Q: The target is the [ribosomal protein bS18]-alanine N-acetyltransferase from Clostridia.

Target sequence: MEEVLIREGTESDAPEIARIEKLSFPTPWSEEMIVSEMKESLSSFFVASAQDKIIGYYGFLHILDELHILNVAVDPAFRQKGVGAKLIAHLIEKARALSACALTLEVRESNLPAIRLYEKFGFVLSGVRPHYYTDKENALIYWLEL

Starting minibinder: MLTEKDKKALKELATELAYGGGKGEISPEEIIERFPEGMTNDSPEFIKAAEEIINYFKKRPYRKR

Co-folded model of the target and the binder:
């Protein structure tokens, strides 16, 4: 696999982020919603690229001493062991650089691959939000304390 | 300077605004009106943090994916 590089996302990355969104989620954010989110002072996005092609991304809100994860996704065509893990590792290092004390996320109860990956990095199940998603699937709430 | 009580109150505000009282049933205006811990703190840091949080969520009817 060619080298995967992770860098801060910009508005010019929004079309490729939207493309990956559509491949990854039942109710994806539109390109316009992604651009709007990138303009928010509380939010940050990072993109993973290989050979100048965007193949994954993550985003978070920085609220005081916590990062609230907005999304972590990898282009299905590039689902190789390690891209998702590289994104989460980079996110955790970013949280440390920002002096955050914790990260939190919600994940679909049915998304076992994501759950296994988060647990591998030390995220701990802390609760459930019943019928949280638009199709009424439950969300599992995970926390990682640093 | 933000106390630990201030930080907790601000994080609770963000959670309430993000989820509308846990099930999306409470408006952002109602959540802001119920935010009692903020009334006793007029420091610039507290007000700024509260305003950033309120402004972000009040204009963001985002749905989870």
């Amino acid at each position: 696999m060619e080298e995967v590089l992770i860098r801060e996302g910009t508005e010019s990355d929004a079309p490729e982020i939207a493309r990956i969104e559509k491949l990854s989620f039942p109710t994806p954010w539109s390109e316009e919603m992604i651009v709007s989110e990138m303009k928010e002072s509380l939010s940050s996005f990072f993109v993973a690229s290989a050979q100048d092609k965007i193949i994954g991304y993550y985003g978070f809100l920085h609220i005081l001493d916590e990062l609230h994860i907005l999304n972590v996704a990898v282009d299905p065509a590039f689902r190789q062991k390690g891209v998702g893990a590289k994104l989460i590792a980079h996110l955790i290092e970013k949280a440390r650089a920002l002096s955050a004390c914790a990260l939190t996320l919600e994940v679909r109860e049915s998304n076992l691959p994501a759950i296994r990956l988060y647990e591998k990095f030390g995220f701990v199940l802390s609760g459930v939000r019943p019928h949280y998603y638009t199709d009424k699937e439950n969300a599992l709430i995970y926390w990682l304390e640093l | 300077m933000l106390t630990e009580k201030d930080k907790k109150a601000l994080k609770e505000l963000a959670t309430e605004l993000a989820y509308g009282g846990g099930k999306g049933e409470i408006s952002p205006e109602e959540i802001i009106e119920r935010f009692p811990e903020g009334m006793t703190n007029d420091s610039p840091e507290f007000i700024k943090a509260a305003e950033e949080i309120i402004n972000y969520f009040k204009k963001r009817p985002y749905r989870k994916r």

A: Every structure and binding effect discussed here is predicted by computation, not measured.

Q: The first design is Lys11→Tyr + Arg63→Met. Binder Lys11 lies against target Leu64 and Glu66 and forms a salt bridge with Asp65, while binder Arg63 has a backbone hydrogen bond to target Trp29. How does binding change?

A: The mutations severely erode predicted binding, and the starting design remains the baseline. No reliable bound structure emerges. Losing the charge pair with target Asp65 may matter, but either mutation could be responsible.

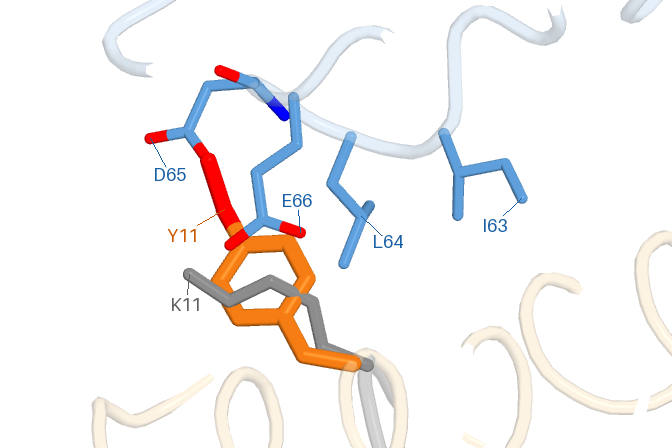
Lys11→Tyr, with the old side chain gray, the new one orange, and target Ile63, Leu64, Asp65 and Glu66 blue. Only one of the repeated predictions is pictured each time, with dashes for its possible hydrogen bonds; the discussion ignores those that don't recur across predictions.

Q: Suppose I introduce Ala14→Glu + Phe57→Tyr + Arg63→His. Binder Ala14 and Phe57 both touch target Ile63, and binder Arg63 bonds to target Trp29. What happens?

A: Predicted binding decreases, so the baseline stays. The binder's placement is uncertain, though more polar groups plausibly suit the target's hydrophobic Ile63 poorly.

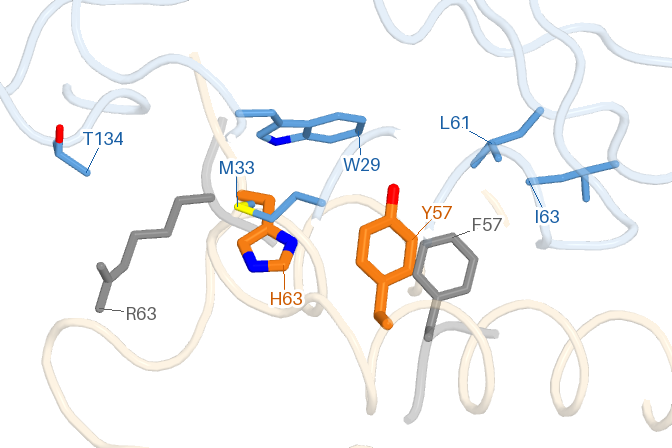
Arg63→His and Phe57→Tyr, with target Trp29, Met33, Leu61, Ile63 and Thr134.

Q: Binder Arg60, in a loop, only grazes target Ser36, Glu37 and Glu40. What is the expected affinity change for Arg60→His?

A: An increase, making this the baseline. His60 settles against all three and hydrogen-bonds to both glutamates, so the compact ring probably fits better than a long arginine. Elsewhere, binder Glu52 gains contact with target Leu42, and binder Phe57 leaves target Ile63.

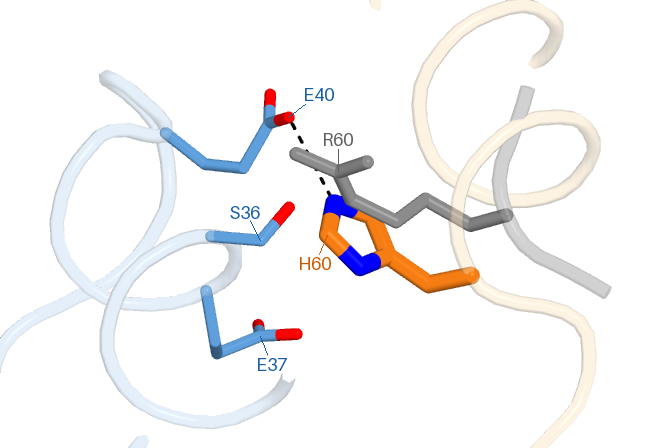
Arg60→His beside target Ser36, Glu37 and Glu40.

Q: Explain briefly how Gly22→Met + Glu52→Tyr + Ile53→Val changes binding.

A: Binder Gly22 skims target Arg129 and Pro130. On the binder's third helix, Glu52 hydrogen-bonds to target Ser41 and touches Leu42, and Ile53 meets target Ile63. The mutations sharply erode modelled binding and are dropped. Without a dependable pose, the contacts cannot explain why.

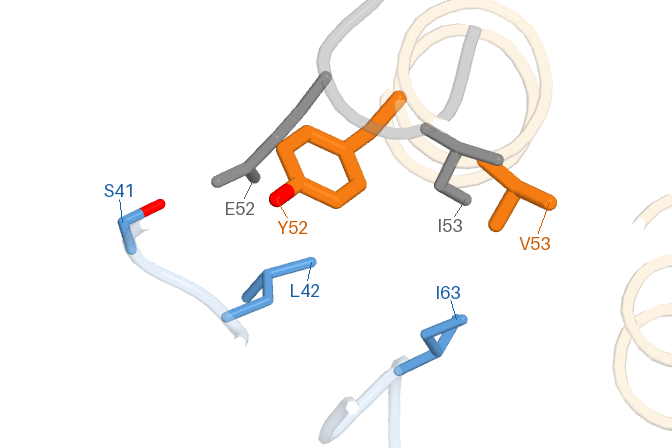
Glu52→Tyr and Ile53→Val, with target Ser41, Leu42 and Ile63.

Q: What happens if I introduce Glu52→Leu + Phe57→Met + Arg63→Trp?

A: In the baseline, Glu52 bonds to target Ser41, Phe57 brushes target Leu61, and Arg63 pairs with target Glu106. Predicted binding decreases greatly, so the baseline holds. No convincing complex forms, perhaps because hydrophobic side chains cannot replace those two polar links.

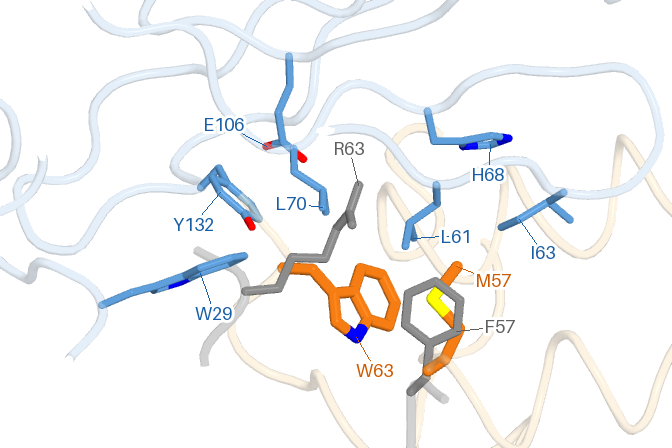
Arg63→Trp and Phe57→Met amid target residues including Trp29, Leu61 and Glu106.

Q: What affinity change is expected for Leu10→Met + Lys11→Leu + Tyr56→Leu? Binder Leu10 and Lys11 rest on target Leu64, with Lys11 also pairing with target Asp65 and Glu66. Binder Tyr56 hydrogen-bonds to target Glu37 and touches Glu40, Leu42 and Leu61.

A: A large decrease, and nothing is kept. The pose is unresolved, but neither new leucine can bond to acidic side chains, which may contribute.

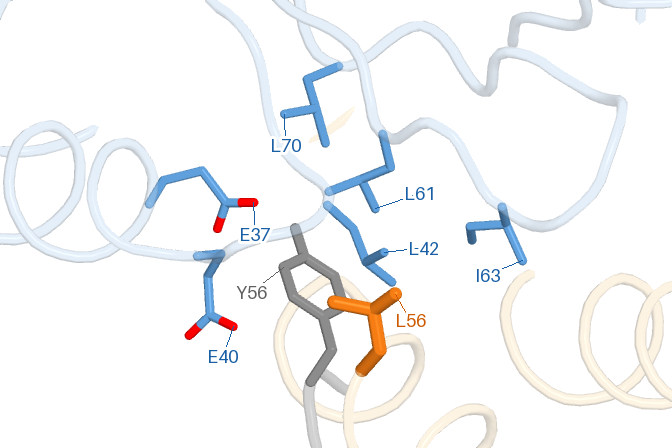
Tyr56→Leu with target residues including Glu37, Glu40, Leu42 and Leu61.

Q: The binder's terminal Arg65 pairs with target Glu21, lies against Phe25, Trp29 and Asn71, and hydrogen-bonds to Arg108 and the Leu70 backbone. How does Arg65→Leu change binding?

A: It erodes predicted binding, so arginine stays. Leu65 touches target Leu70 and Glu106 instead, and binder Glu52 loses its contacts. This site appears to want a long, positive side chain that can lie against aromatic rings while donating hydrogen bonds.

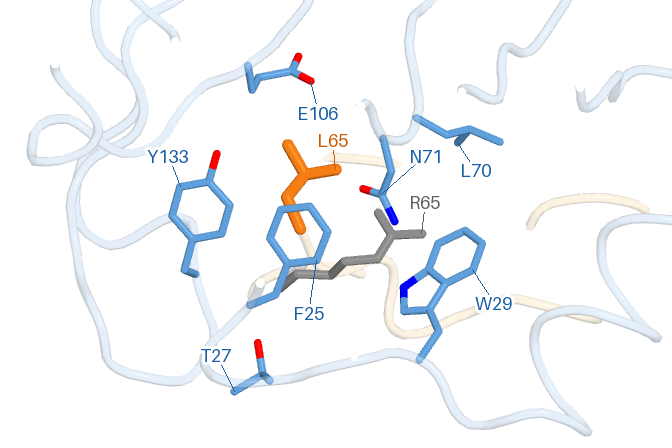
Arg65→Leu among target residues including Phe25, Trp29, Leu70 and Glu106.

Q: Say I introduce Lys23→Gly + Pro36→Lys + Lys59→Arg. Binder Lys23 just reaches target Pro130, binder Pro36 has no lasting contact, and binder Lys59 pairs with target Glu40. What happens?

A: Predicted binding increases, and all three join the baseline. Arg59 keeps the salt bridge, while Gly23 and Lys36 make no stable contact. Binder Tyr19 gains hydrogen bonds to target Thr104 and Arg129. Glycine may let the nearby loop rearrange, but no mutation can take sole credit.

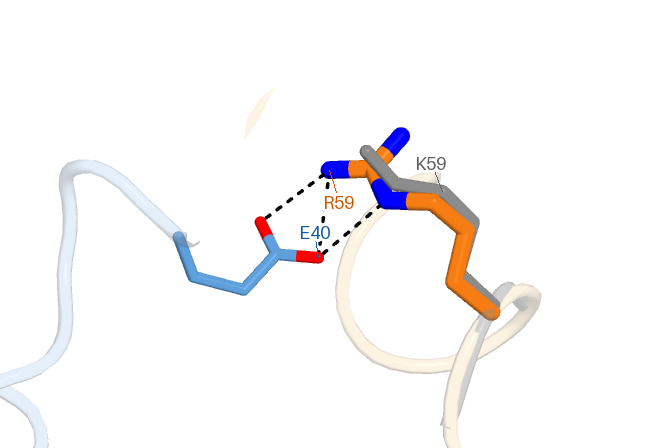
Lys59→Arg beside target Glu40.

Q: What is the expected affinity change for Lys11→Arg + His60→Tyr? Binder Lys11 pairs with target Asp65, and binder His60 bonds to target Glu37 and Glu40.

A: A large decrease, leaving the baseline unchanged. Arg11 pairs with both target Asp65 and Glu66, and Tyr60 bonds to target Ser36 and Glu40 but not Glu37. Binder Tyr62 loses its bond to target Trp29. These mixed changes do not readily explain so steep a fall.

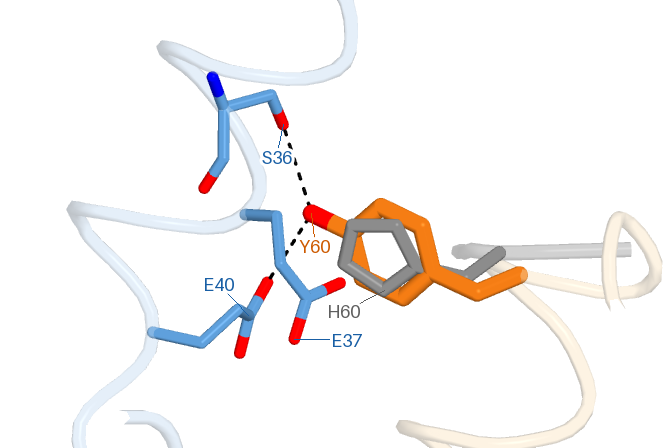
His60→Tyr with target Ser36, Glu37 and Glu40.

Q: Binder Ile31 makes no regular target contact, and binder Tyr62 has a backbone hydrogen bond to target Trp29. How does Ile31→Val + Tyr62→Gln change binding?

A: It boosts computed binding, and both are carried forward. Val31 stays off the interface and Gln62 only brushes target Trp29 and Met33, so the contacts leave the gain unexplained.

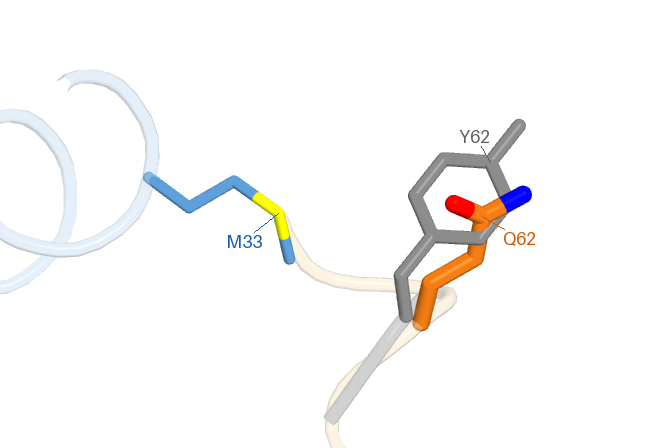
Tyr62→Gln near target Met33.

Q: What happens with Ala14→Glu + Gly24→Tyr? Binder Ala14 sits on target Ile63, and binder Gly24 grazes target Arg129.

A: Predicted binding decreases sharply, and neither is kept. Glu14 still touches target Ile63 and bonds to His68, while Tyr24 finds no steady partner. Binder Tyr19 trades its bonds to target Thr104 and Leu105 for one to Glu106. Both designs containing Glu14 fare worse, suggesting a cost to burying charge here, though neither isolates it.

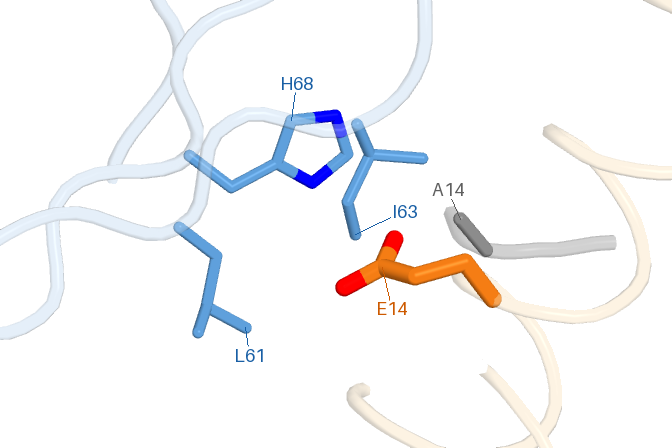
Ala14→Glu with target Leu61, Ile63 and His68.

Q: Neither binder Lys8 nor Arg34 consistently touches the target. What affinity change is expected for Lys8→Glu + Arg34→Gln?

A: None to speak of, so the baseline is retained. The new side chains also stay clear of the target, which probably explains the tolerance.

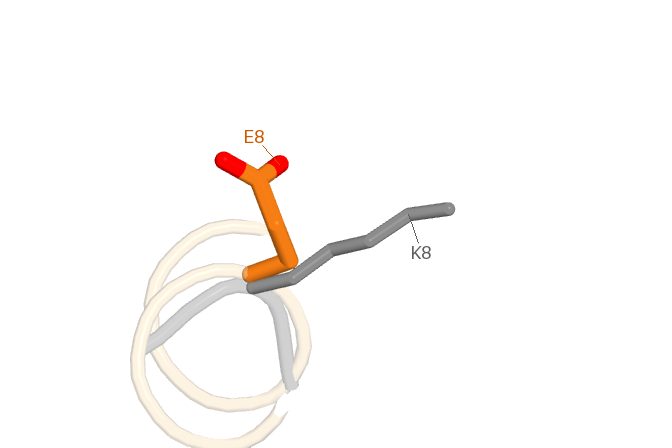
Lys8→Glu, with no target residue close enough to draw.

Q: Explain how Ala18→Ile + Tyr19→Ala + Ile53→Thr changes binding.

A: Binder Ala18 has a backbone bond to target Tyr132, Tyr19 spreads across target Thr104, Leu105, Glu106, Arg129 and Ile141, and Ile53 meets target Ile63. The mutations greatly erode predicted binding and are discarded. Ile18 keeps its bond and reaches target His68, but Ala19 retains only target Arg129 and Thr53 loses contact. Less buried aromatic and hydrophobic surface is a likely cause.

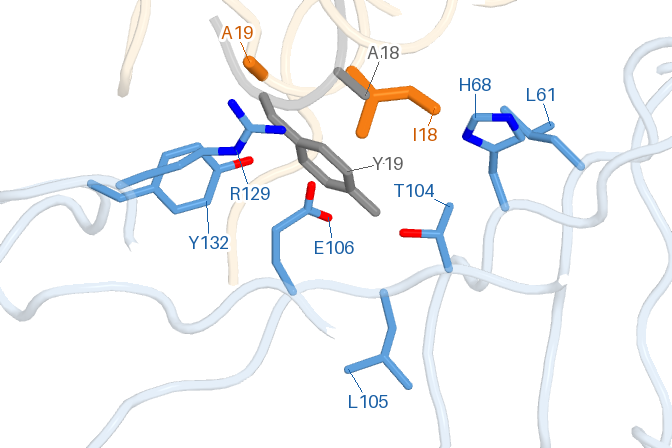
Tyr19→Ala and Ala18→Ile, with target residues including His68, Thr104, Arg129 and Tyr132.

Q: Suppose I introduce Leu2→Met + Glu52→Pro + Lys64→Pro. In the binder, Leu2 skims target Leu64, Glu52 engages target Ser41 and Leu42, and Lys64 bonds to the backbone of target Tyr132. What happens?

A: Modelled binding decreases steeply, so the baseline stands. Met2 has no stable contact, Pro52 scarcely reaches target Leu42, and Pro64 touches target Tyr132 and Tyr133 with a backbone bond to Thr27. Binder His60 loses its bond to target Glu37. One possibility is that Pro52 distorts the third helix.

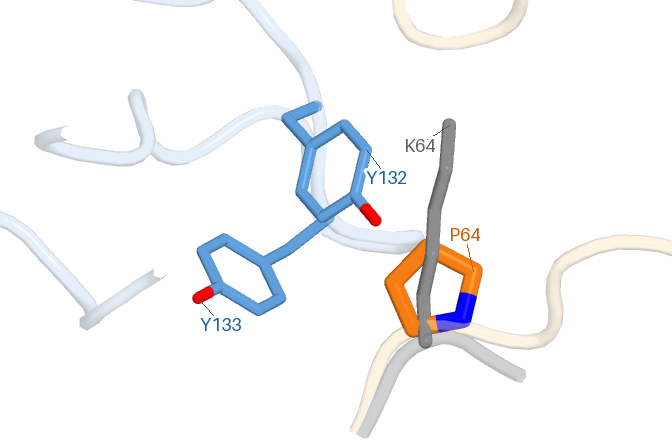
Lys64→Pro beside target Tyr132 and Tyr133.

Q: What is the expected affinity change for Ala18→Gly + Gly20→Ala + Tyr56→Arg? In the binder, Ala18 bonds to target Tyr132, Gly20 brushes target Arg129, and Tyr56 bonds to target Glu37 while touching Glu40, Leu42 and Leu61.

A: An increase, and this becomes the baseline. Arg56 forms a salt bridge with target Glu37 and still touches Glu40 and Leu61. Gly18 keeps its bond, and Ala20 has no steady partner. Binder Tyr19 and Gly23 gain contact with target Tyr132, as Tyr19 leaves target Thr104. Positive charge plausibly suits the acidic patch, though the shift around Tyr19 may also help.

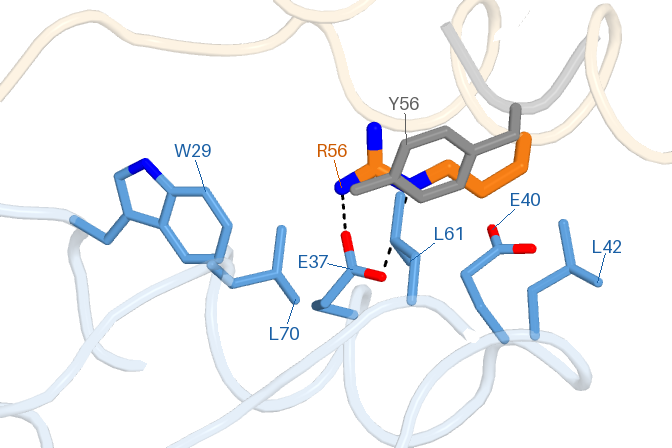
Tyr56→Arg with target residues including Glu37, Glu40 and Leu61.

Q: Binder Lys7, on the first helix, rests against target Leu64. How does Lys7→Leu change binding?

A: It severely erodes predicted binding, so lysine stays. There is no trustworthy pose to explain this, although the lysine's charge may complement target Asp65 nearby.

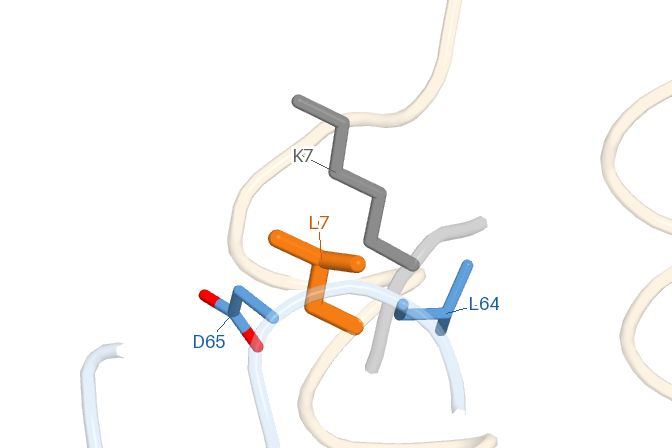
Lys7→Leu near target Leu64 and Asp65.

Q: What happens if I introduce Ile53→Leu + Arg56→Lys? Binder Ile53 touches target Ile63, and binder Arg56 pairs with target Glu37 and lies along Glu40 and Leu61.

A: Predicted binding decreases greatly, and the baseline is unchanged. The binder cannot be placed reliably. Since hydrophobicity and charge are preserved, side-chain shape probably matters at one or both positions.

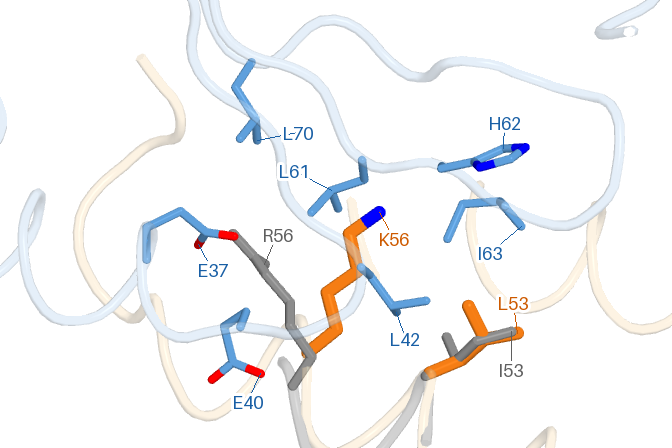
Arg56→Lys and Ile53→Leu laid onto the baseline's pose, with target residues including Glu37, Glu40, Leu61 and Ile63.

Q: Which design is best overall?

A: The one carrying Ala18→Gly + Gly20→Ala + Lys23→Gly + Ile31→Val + Pro36→Lys + Tyr56→Arg + Lys59→Arg + Arg60→His + Tyr62→Gln. It is predicted to bind far better than the start, with a confidently modelled interface.

Its sequence: MLTEKDKKALKELATELGYAGGGGEISPEEVIERFKEGMTNDSPEFIKAAEEIINRFKRHPQRKR

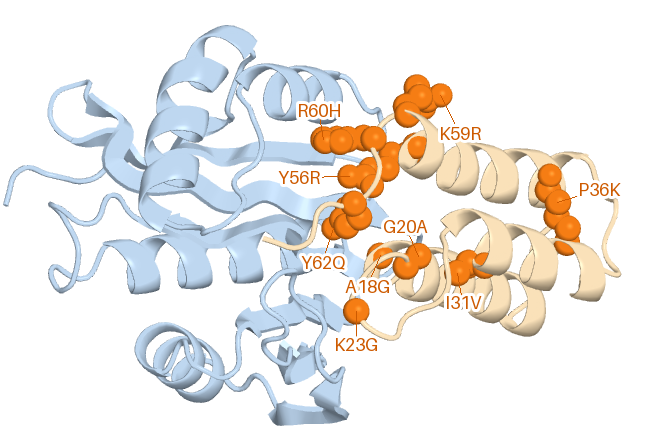
The whole final complex, with the target pale blue, the binder pale orange, and side chains that differ from the start as orange spheres.

Q: What does this target want from a binder?

A: The predictions favor positive and hydrogen-bonding side chains facing its acidic residues. Single mutations give the clearest evidence: binder position 65 prefers arginine to leucine at target Glu21, position 60 prefers histidine to arginine near target Glu37, and position 7 prefers lysine to leucine beside target Leu64.

Combined mutations suggest the rest. The favored design pairs binder Lys11, Arg56 and Arg59 with target Asp65, Glu37 and Glu40 respectively, and bonds binder Glu52 to target Ser41. Nonpolar binder Leu10, Ala14 and Ile53 cover target Ile63 and Leu64. Aromatic binder Tyr19 lies among target Glu106, Arg129, Tyr132 and Ile141, while binder Gly18 and Gly23 offer backbone bonds to target Tyr132.

The predictions argue against charge at binder position 14, proline in the third helix, shrinking Tyr19, or replacing Lys11, Glu52, Ile53 or Arg63, although each of these changes appears only alongside others. Even conservative swaps at this interface can carry a large predicted cost.